The surface covered by this binder was a largely helical patch on the ATP-cone domain of the vitamin B12-dependent ribonucleoside-diphosphate reductase of Mycobacterium tuberculosis. It combined small nonpolar side chains with acidic groups and several arginines. The binder was a nanobody, numbered here sequentially along its chain, as is the target. However plausible, all structures and binding effects below were computed, not measured.

Target sequence: AKVRRRDGTLVPFDIARIEAAVTRAAREVACDDPDMPGTVAKAVADALGRGIAPVEDIQDCVEARLGEAGLDDVARVYIIYRQRRAELR

Starting nanobody: EVQLVESGGGVVQPGGSLRLSCAASGFSVSGAAMYWYRQAAGIERELIASIGLSGYIAYVDSVKGRFTISRDNSENTMYLQMNSLRAEDTGLYYCAAYDEDDPSDDNYWGQGTLVTVSS

This is the structural model for those sequences.
Amino acid sequence: AKVRRRDGTLVPFDIARIEAAVTRAAREVACDDPDMPGTVAKAVADALGRGIAPVEDIQDCVEARLGEAGLDDVARVYIIYRQRRAELR
Amino acid sequence: EVQLVESGGGVVQPGGSLRLSCAASGFSVSGAAMYWYRQAAGIERELIASIGLSGYIAYVDSVKGRFTISRDNSENTMYLQMNSLRAEDTGLYYCAAYDEDDPSDDNYWGQGTLVTVSS
Repeated sequence: AKVRRRDGTLVPFDIARIEAAVTRAAREVACDDPDMPGTVAKAVADALGRGIAPVEDIQDCVEARLGEAGLDDVARVYIIYRQRRAELR
Repeated sequence: EVQLVESGGGVVQPGGSLRLSCAASGFSVSGAAMYWYRQAAGIERELIASIGLSGYIAYVDSVKGRFTISRDNSENTMYLQMNSLRAEDTGLYYCAAYDEDDPSDDNYWGQGTLVTVSS
């Protein structure tokens, strides 16, 4: 998939970056499942399929996959973290 | 200090193979998201392969089945095995690393290694 960033540029979907961000969010809430971030990132990639998605759809998809896994606390931290980084840019 | 040093580029005939190396220092390759990018002349740098912290691997469609990304933690080095090379694979190949704990959203980049596929 391709991702449309807020400035309109298109970049390839970066599954490894999603895994890294979920890993950090999980650490903040002391969730130590080593397989969860990779599983979530792959599920996001599968749900997005092929085509162009705005970056907001990526964040929504990550939240949904974490919610399905019963990890709402991780999802909340992930969304706050990603929004904070976007604002600092 | 984080450094990434690519090597293994060269000139090869179509259908040939090359193995690129990305030696890392200042961090562990198992602790970062790592990438291979390539840049053909006059074109923006494009992501071609990634390997995540858990070892999860992704490729763009144009290289699937031909390229294999891997890493060797004991040598702190990432590799790209490139098989069945084509003229359109010609370009400057970069390794990159991303550390989510770094507040910058930028990758660390190597200098690039040139791959030329010519008949």

At the outset, the nanobody's CDR1 loop lay over the target's D14 and A16, CDR2 hydrogen-bonded to target E19, and an acidic CDR3 reached target R17, R27, R85 and R89. Each candidate was made from, and compared with, the best design so far, called the incumbent. Substitutions always refer to the nanobody.

The first candidate was S50→T/Y98→D. S50 in CDR2 only grazed the target's I15 and A16, while Y98 in CDR3 lay against target R17 and hydrogen-bonded to R85. The pair ranked lower, and no reliable binding pose emerged. Losing the aromatic surface beside R17 may have cost more than a new negative charge could repay, although the two substitutions were not separated.

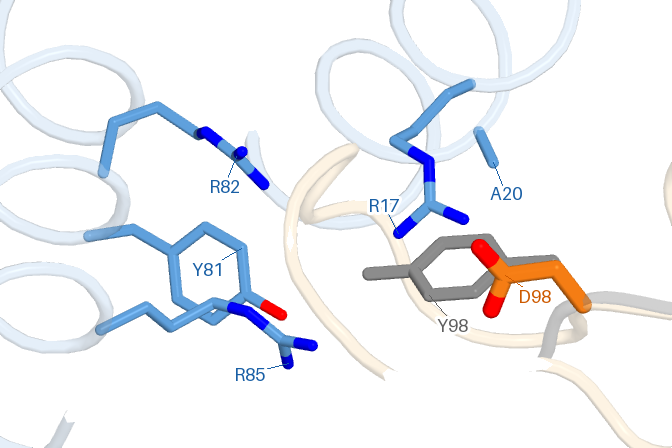
Y98→D is laid onto the incumbent's pose near target R17 and R85, with the old side chain gray, the new one orange and target residues blue. Throughout, dashed lines are the polar contacts of just the one model drawn; some don't hold up in repeat predictions, and the text doesn't count them.

Next came G52→P/D105→K. G52 in CDR2 sat just within reach of target A16 and E19, and D105 in CDR3 formed salt bridges with target R17, R85 and R89. This combination was predicted to weaken binding greatly. Its placement was uncertain, but lysine could have been repelled by the arginines, and proline could have distorted the CDR2 backbone.

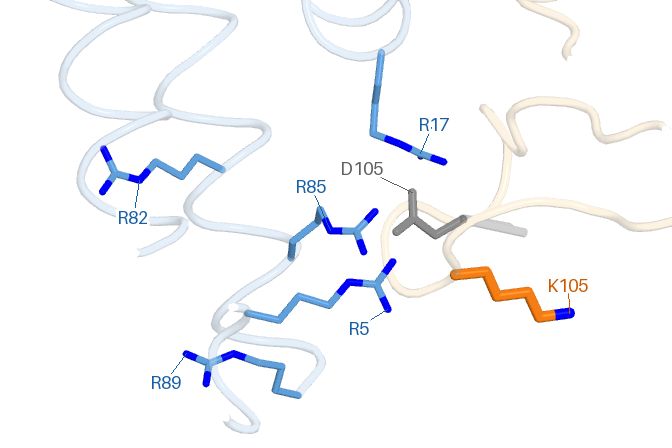
D105→K is shown with target R17, R85 and R89.

Y35→L/D105→Y replaced the same aspartate together with a CDR1 tyrosine that hydrogen-bonded to target D14 and rested on D14 and A16. The candidate came out behind in the prediction, without a dependable pose. Leucine could not supply the hydroxyl, nor tyrosine the negative charge, and either loss might have mattered.

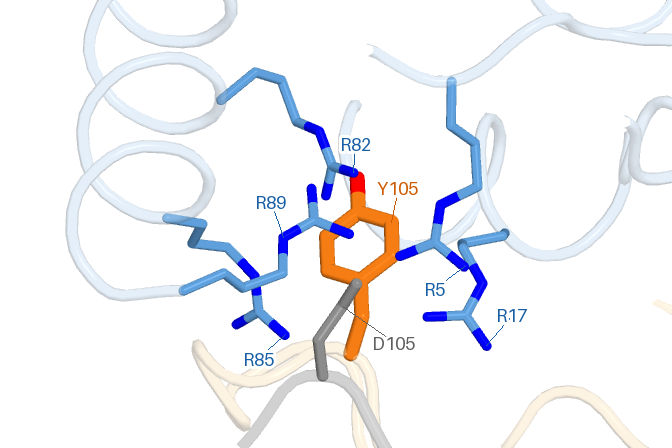
D105→Y is overlaid on the incumbent's pose among target R17, R85 and R89.

In G52→Y/S104→D, the glycine near target A16 and E19 was changed along with a CDR3 serine linked to target R85 by a backbone hydrogen bond. The modelled interaction got much weaker, and new contacts could not be assigned. Both candidates that replaced G52 had fared badly, suggesting little room there, though each carried a second substitution.

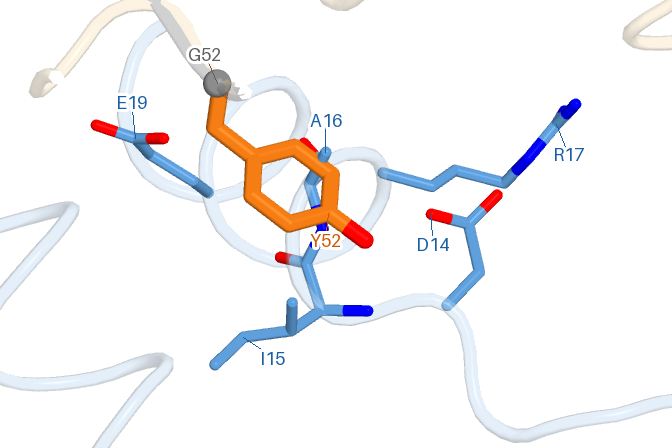
G52→Y is placed on the incumbent's pose beside target A16 and E19.

D99→I/D105→Q removed two negative charges from CDR3. D99 had no persistent contact with the target, whereas D105 paired with its R17, R85 and R89. This candidate ranked higher and became the incumbent. I99 brushed target R24, and Q105 kept a backbone hydrogen bond to R17 while resting against R85. In CDR2, S54 switched a hydrogen bond from target E19 to T23, and G55 gained a backbone bond to E19. The salt bridges were apparently dispensable here, but neither substitution could be credited alone.

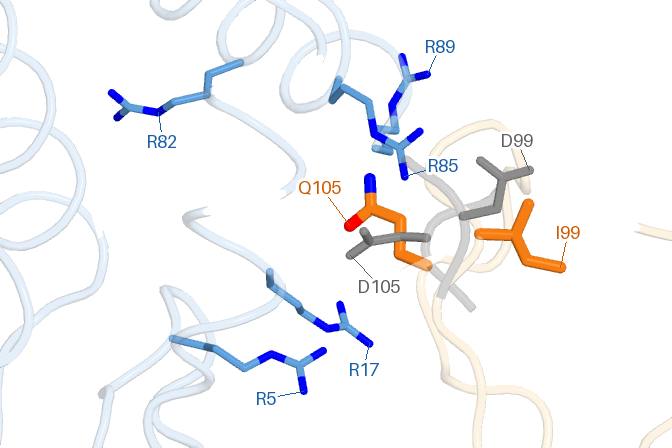
D99→I/D105→Q is shown in the region of target R17, R85 and R89.

S50→V altered a serine at the margin of target I15 and A16. The prediction was essentially unchanged, and the incumbent stayed. Valine made only glancing contact with A16, so it probably buried too little extra surface to matter.

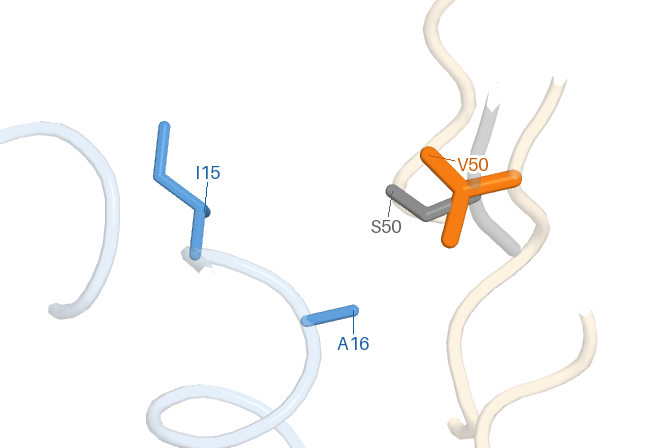
S50→V appears beside target I15 and A16.

Y56→H changed a CDR2 residue that lay against target I15, E19 and G38 and shared a backbone hydrogen bond with E19. It came out far behind in the prediction, with no trustworthy pose. As a lone substitution, it showed that position 56 was sensitive. The smaller, more polar histidine may have been a poor cover for the nonpolar surface around I15.

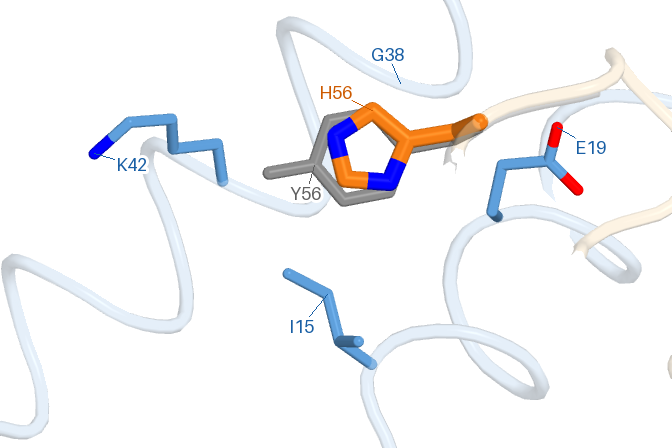
Y56→H is overlaid on the incumbent's pose with target I15, E19, G38 and K42.

At the neighboring position, G55→H added a side chain where there had been only a backbone hydrogen bond to target E19. It was predicted to strengthen binding and was carried forward. H55 kept that bond, leaned on target P34 and hydrogen-bonded to D35. Nearby contacts rearranged, with the binder's S54 leaving target T23 for the backbone of P34. Histidine probably helped by reaching surface that glycine could not.

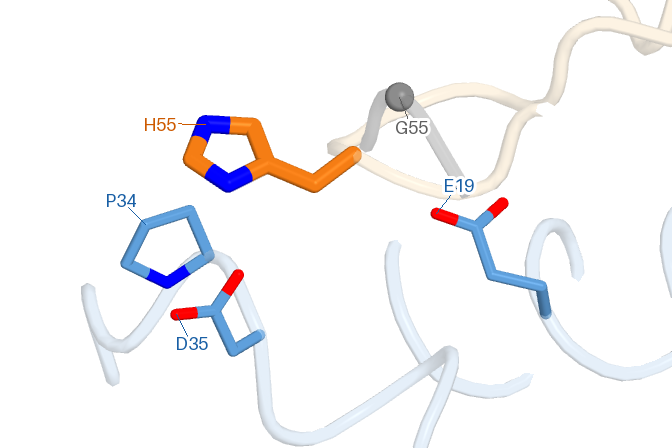
G55→H is shown with target E19, P34 and D35.

Q105→D restored the starting residue at a position that by then only skimmed target R5 and R17. The candidate ranked far lower and could not be placed with confidence. The contacts did not explain this, since aspartate had earlier formed salt bridges here. Its value seemed to depend on the rest of the binder, which now included I99 and H55.

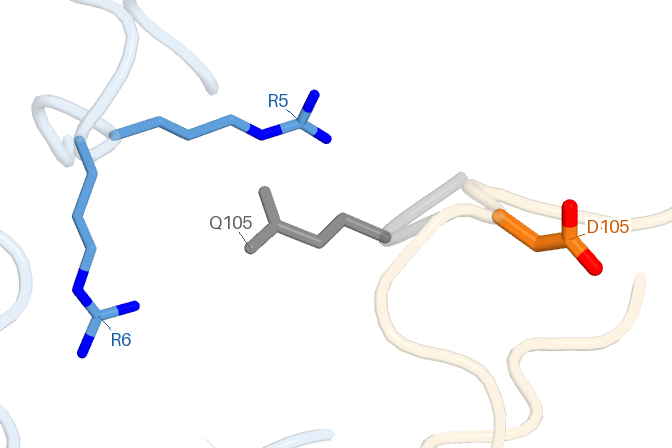
Q105→D is set on the incumbent's pose near target R5 and R6.

S30→Y/A33→F put two aromatic rings into CDR1, where S30 lightly touched target R27 and A33 sat against target A16. A large weakening of binding was predicted, and the pose was unresolved. Contact between two alanines implied a close approach, which phenylalanine may have prevented, though Y30 could also have contributed.

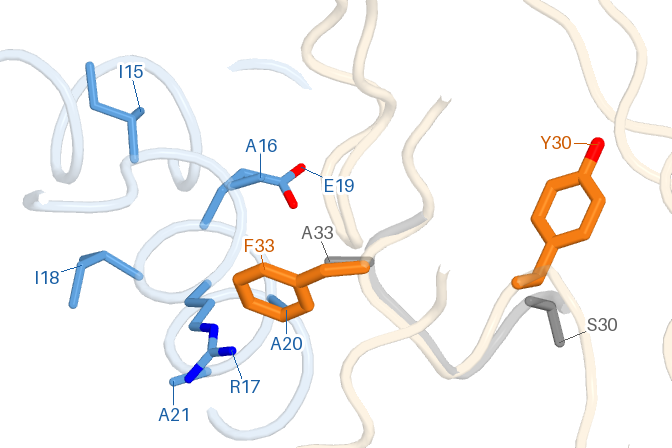
S30→Y/A33→F is laid onto the incumbent's pose by target A16, E19 and A20.

Y35→V removed the ring that covered target D14 and A16, along with the hydroxyl bonded to D14. The modelled interaction got weaker. Valine scarcely reached D14, and although the binder's Y98 picked up contact and a hydrogen bond there, this apparently did not compensate. Position 35 seemed to need both reach and a hydrogen-bond donor.

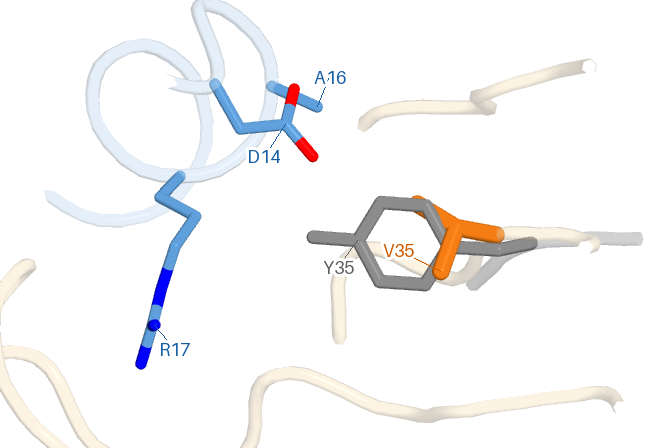
Y35→V is shown with target D14, A16 and R17.

S30→D/H55→M changed the serine at the edge of target R27 and the histidine that engaged target E19, P34 and D35. In the prediction, this pair fell far behind. D30 still only grazed R27, forming no salt bridge, and M55 had no lasting contact with the target. Loss of the histidine's interactions was the likelier cause, though it was not tested alone.

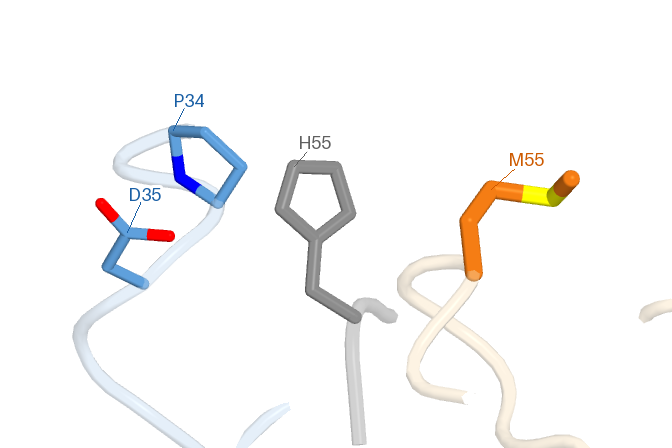
H55→M appears beside target P34 and D35.

Y98→M/N107→D altered two CDR3 partners of target R17, the tyrosine that lay against it and the asparagine that hydrogen-bonded to it. The candidate ranked much lower and gave no credible pose. A flexible methionine may have supported the arginine less well than a flat ring did, or the added charge may have unsettled an already acidic loop.

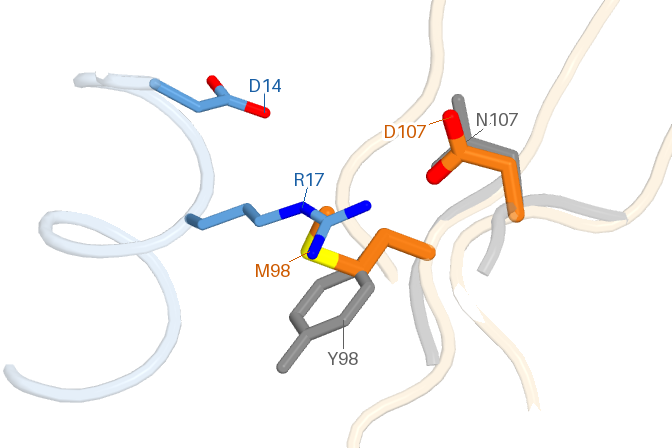
Y98→M/N107→D is overlaid on the incumbent's pose near target D14 and R17.

In A33→Y/Y56→F, the alanine facing target A16 was enlarged, and the tyrosine resting on target I15, A16, E19 and K42 lost its hydroxyl. Predicted binding weakened sharply, leaving the pose in doubt. Crowding at position 33 would fit the earlier result with phenylalanine there, but a role for the missing hydroxyl could not be excluded.

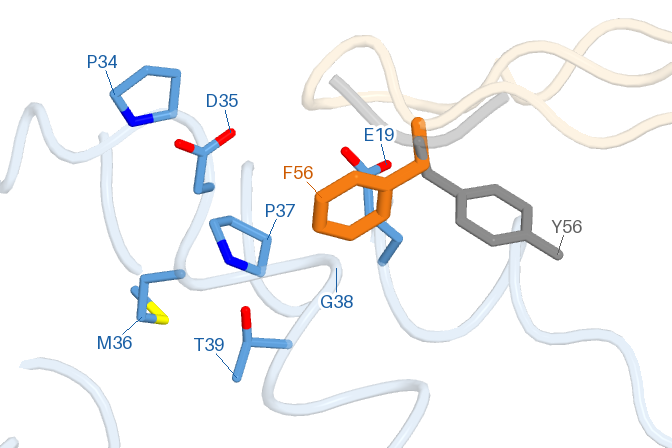
Y56→F is placed on the incumbent's pose near target E19, P37 and G38.

Y98→W exchanged the ring lying against target R17 for a larger one. The candidate came out about level with the incumbent, so tyrosine was retained. Tryptophan lay against R17 as well, suggesting that an aromatic face mattered more here than the particular ring.

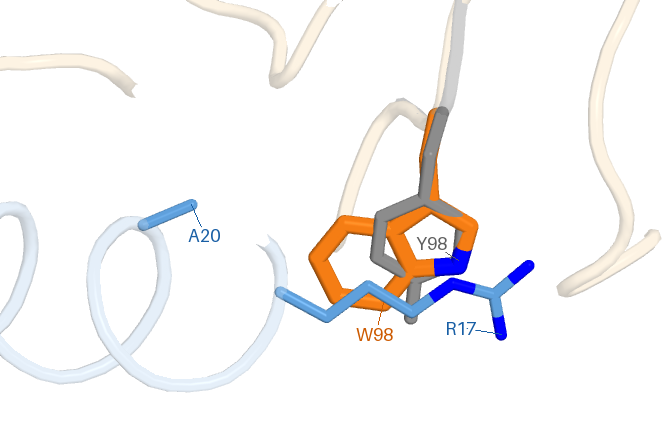
Y98→W is shown with target R17 and A20.

Y56→I/E100→L introduced two aliphatic side chains. Y56 had contacted target I15, A16, E19 and K42, while E100 in CDR3 touched target A21 and formed a salt bridge with R85. The modelled interaction got stronger, and this candidate became the incumbent. In a shifted pose, I56 fitted against target I15, G38 and K42. L100 lay along target A20, T23, R24 and R27, with a backbone hydrogen bond to R24, and the binder's framework residue L47 regained contact with target P12. Arginine and lysine have nonpolar stems, and covering these and their small neighbors may have outweighed the lost salt bridge. Each substitution's share remained unknown.

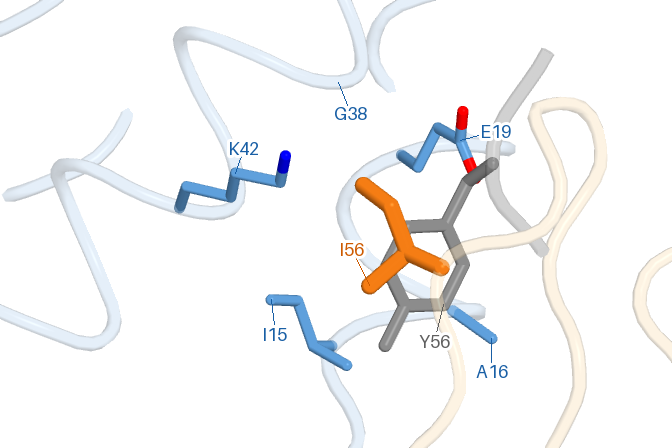
Y56→I appears among target I15, A16, E19, G38 and K42.

Y35→W/I56→D changed the tyrosine that now hydrogen-bonded to both target D14 and the backbone of R17, plus the isoleucine covering target I15, G38 and K42. It ranked lower. W35 kept a hydrogen bond to D14 and D56 formed a salt bridge with K42, but the binder's A33 and Y98 lost their contacts with target A16 and R17, respectively. The larger ring may have displaced its neighbors, or the ion pair may have been a poor exchange for nonpolar contact.

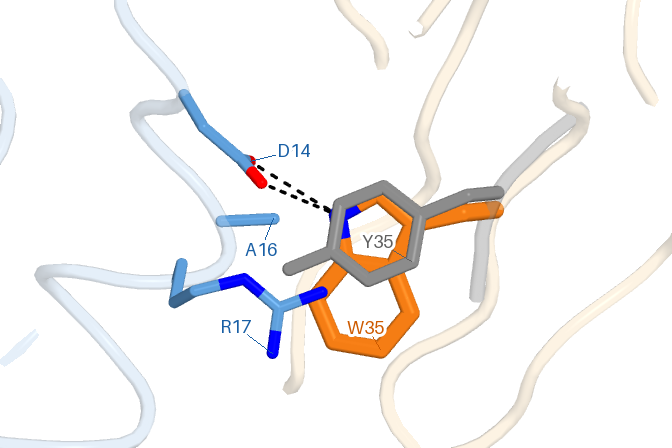
Y35→W is shown with target D14, A16 and R17.

S50→Y placed a large ring where serine had only just reached target A16. This candidate came out far behind in the prediction. Y50 pressed against target I15 and A16 and hydrogen-bonded to E19, but the pose moved. Despite some gains elsewhere, the binder's Y35 lost its bond to the backbone of target R17, and its L47 and L53 parted from target P12 and T23. Since valine had been tolerated, the likely problem was bulk that pushed the nanobody out of position.

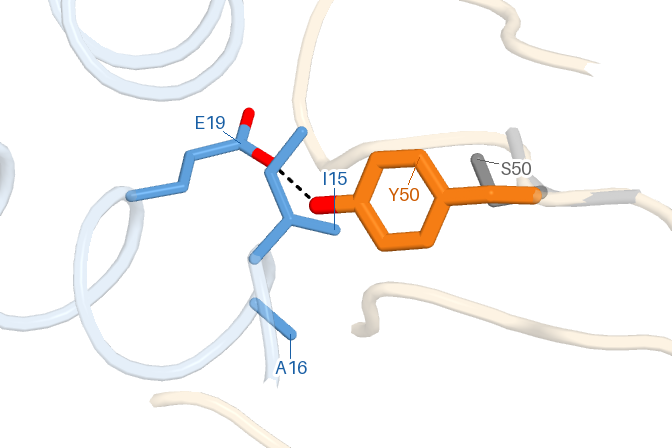
S50→Y is shown near target I15, A16 and E19, with the incumbent laid onto the new pose.

The best design overall carried G55→H/Y56→I/D99→I/E100→L/D105→Q. It ranked far higher than the start, and its interface was predicted with moderate confidence.

Final nanobody: EVQLVESGGGVVQPGGSLRLSCAASGFSVSGAAMYWYRQAAGIERELIASIGLSHIIAYVDSVKGRFTISRDNSENTMYLQMNSLRAEDTGLYYCAAYILDDPSQDNYWGQGTLVTVSS

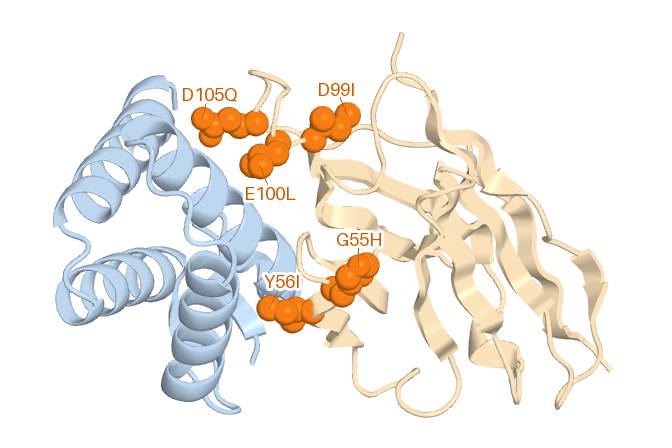
The whole final complex is shown with the target pale blue, the binder pale orange and the side chains that differ from the start as orange spheres.

For this target, the predictions favored a close nonpolar fit supported by well-placed hydrogen bonds. On the binder, that meant tyrosine at 35 for target D14, an aromatic ring at 98 against target R17, and histidine at 55, which reached target P34 and D35 when introduced. Aliphatic residues at 56 and 100 were favored as a pair, covering target I15 and the helix from A20 to R27. Neutral glutamine was preferred to aspartate at 105, in a loop carrying isoleucine at 99. Around these, the binder's S54, D101 and N107 made polar contacts with target E19, R27 and R17, respectively.

The predictions disfavored a large ring at binder position 50, a short side chain at 35 and histidine at 56. On the less direct evidence of paired substitutions, they also argued against enlarging the binder's A33 or replacing its G52. Although the target surface was rich in arginine, every candidate that introduced an aspartate ranked lower, so the modelled fit of a side chain appeared to be a better guide than opposite charge alone.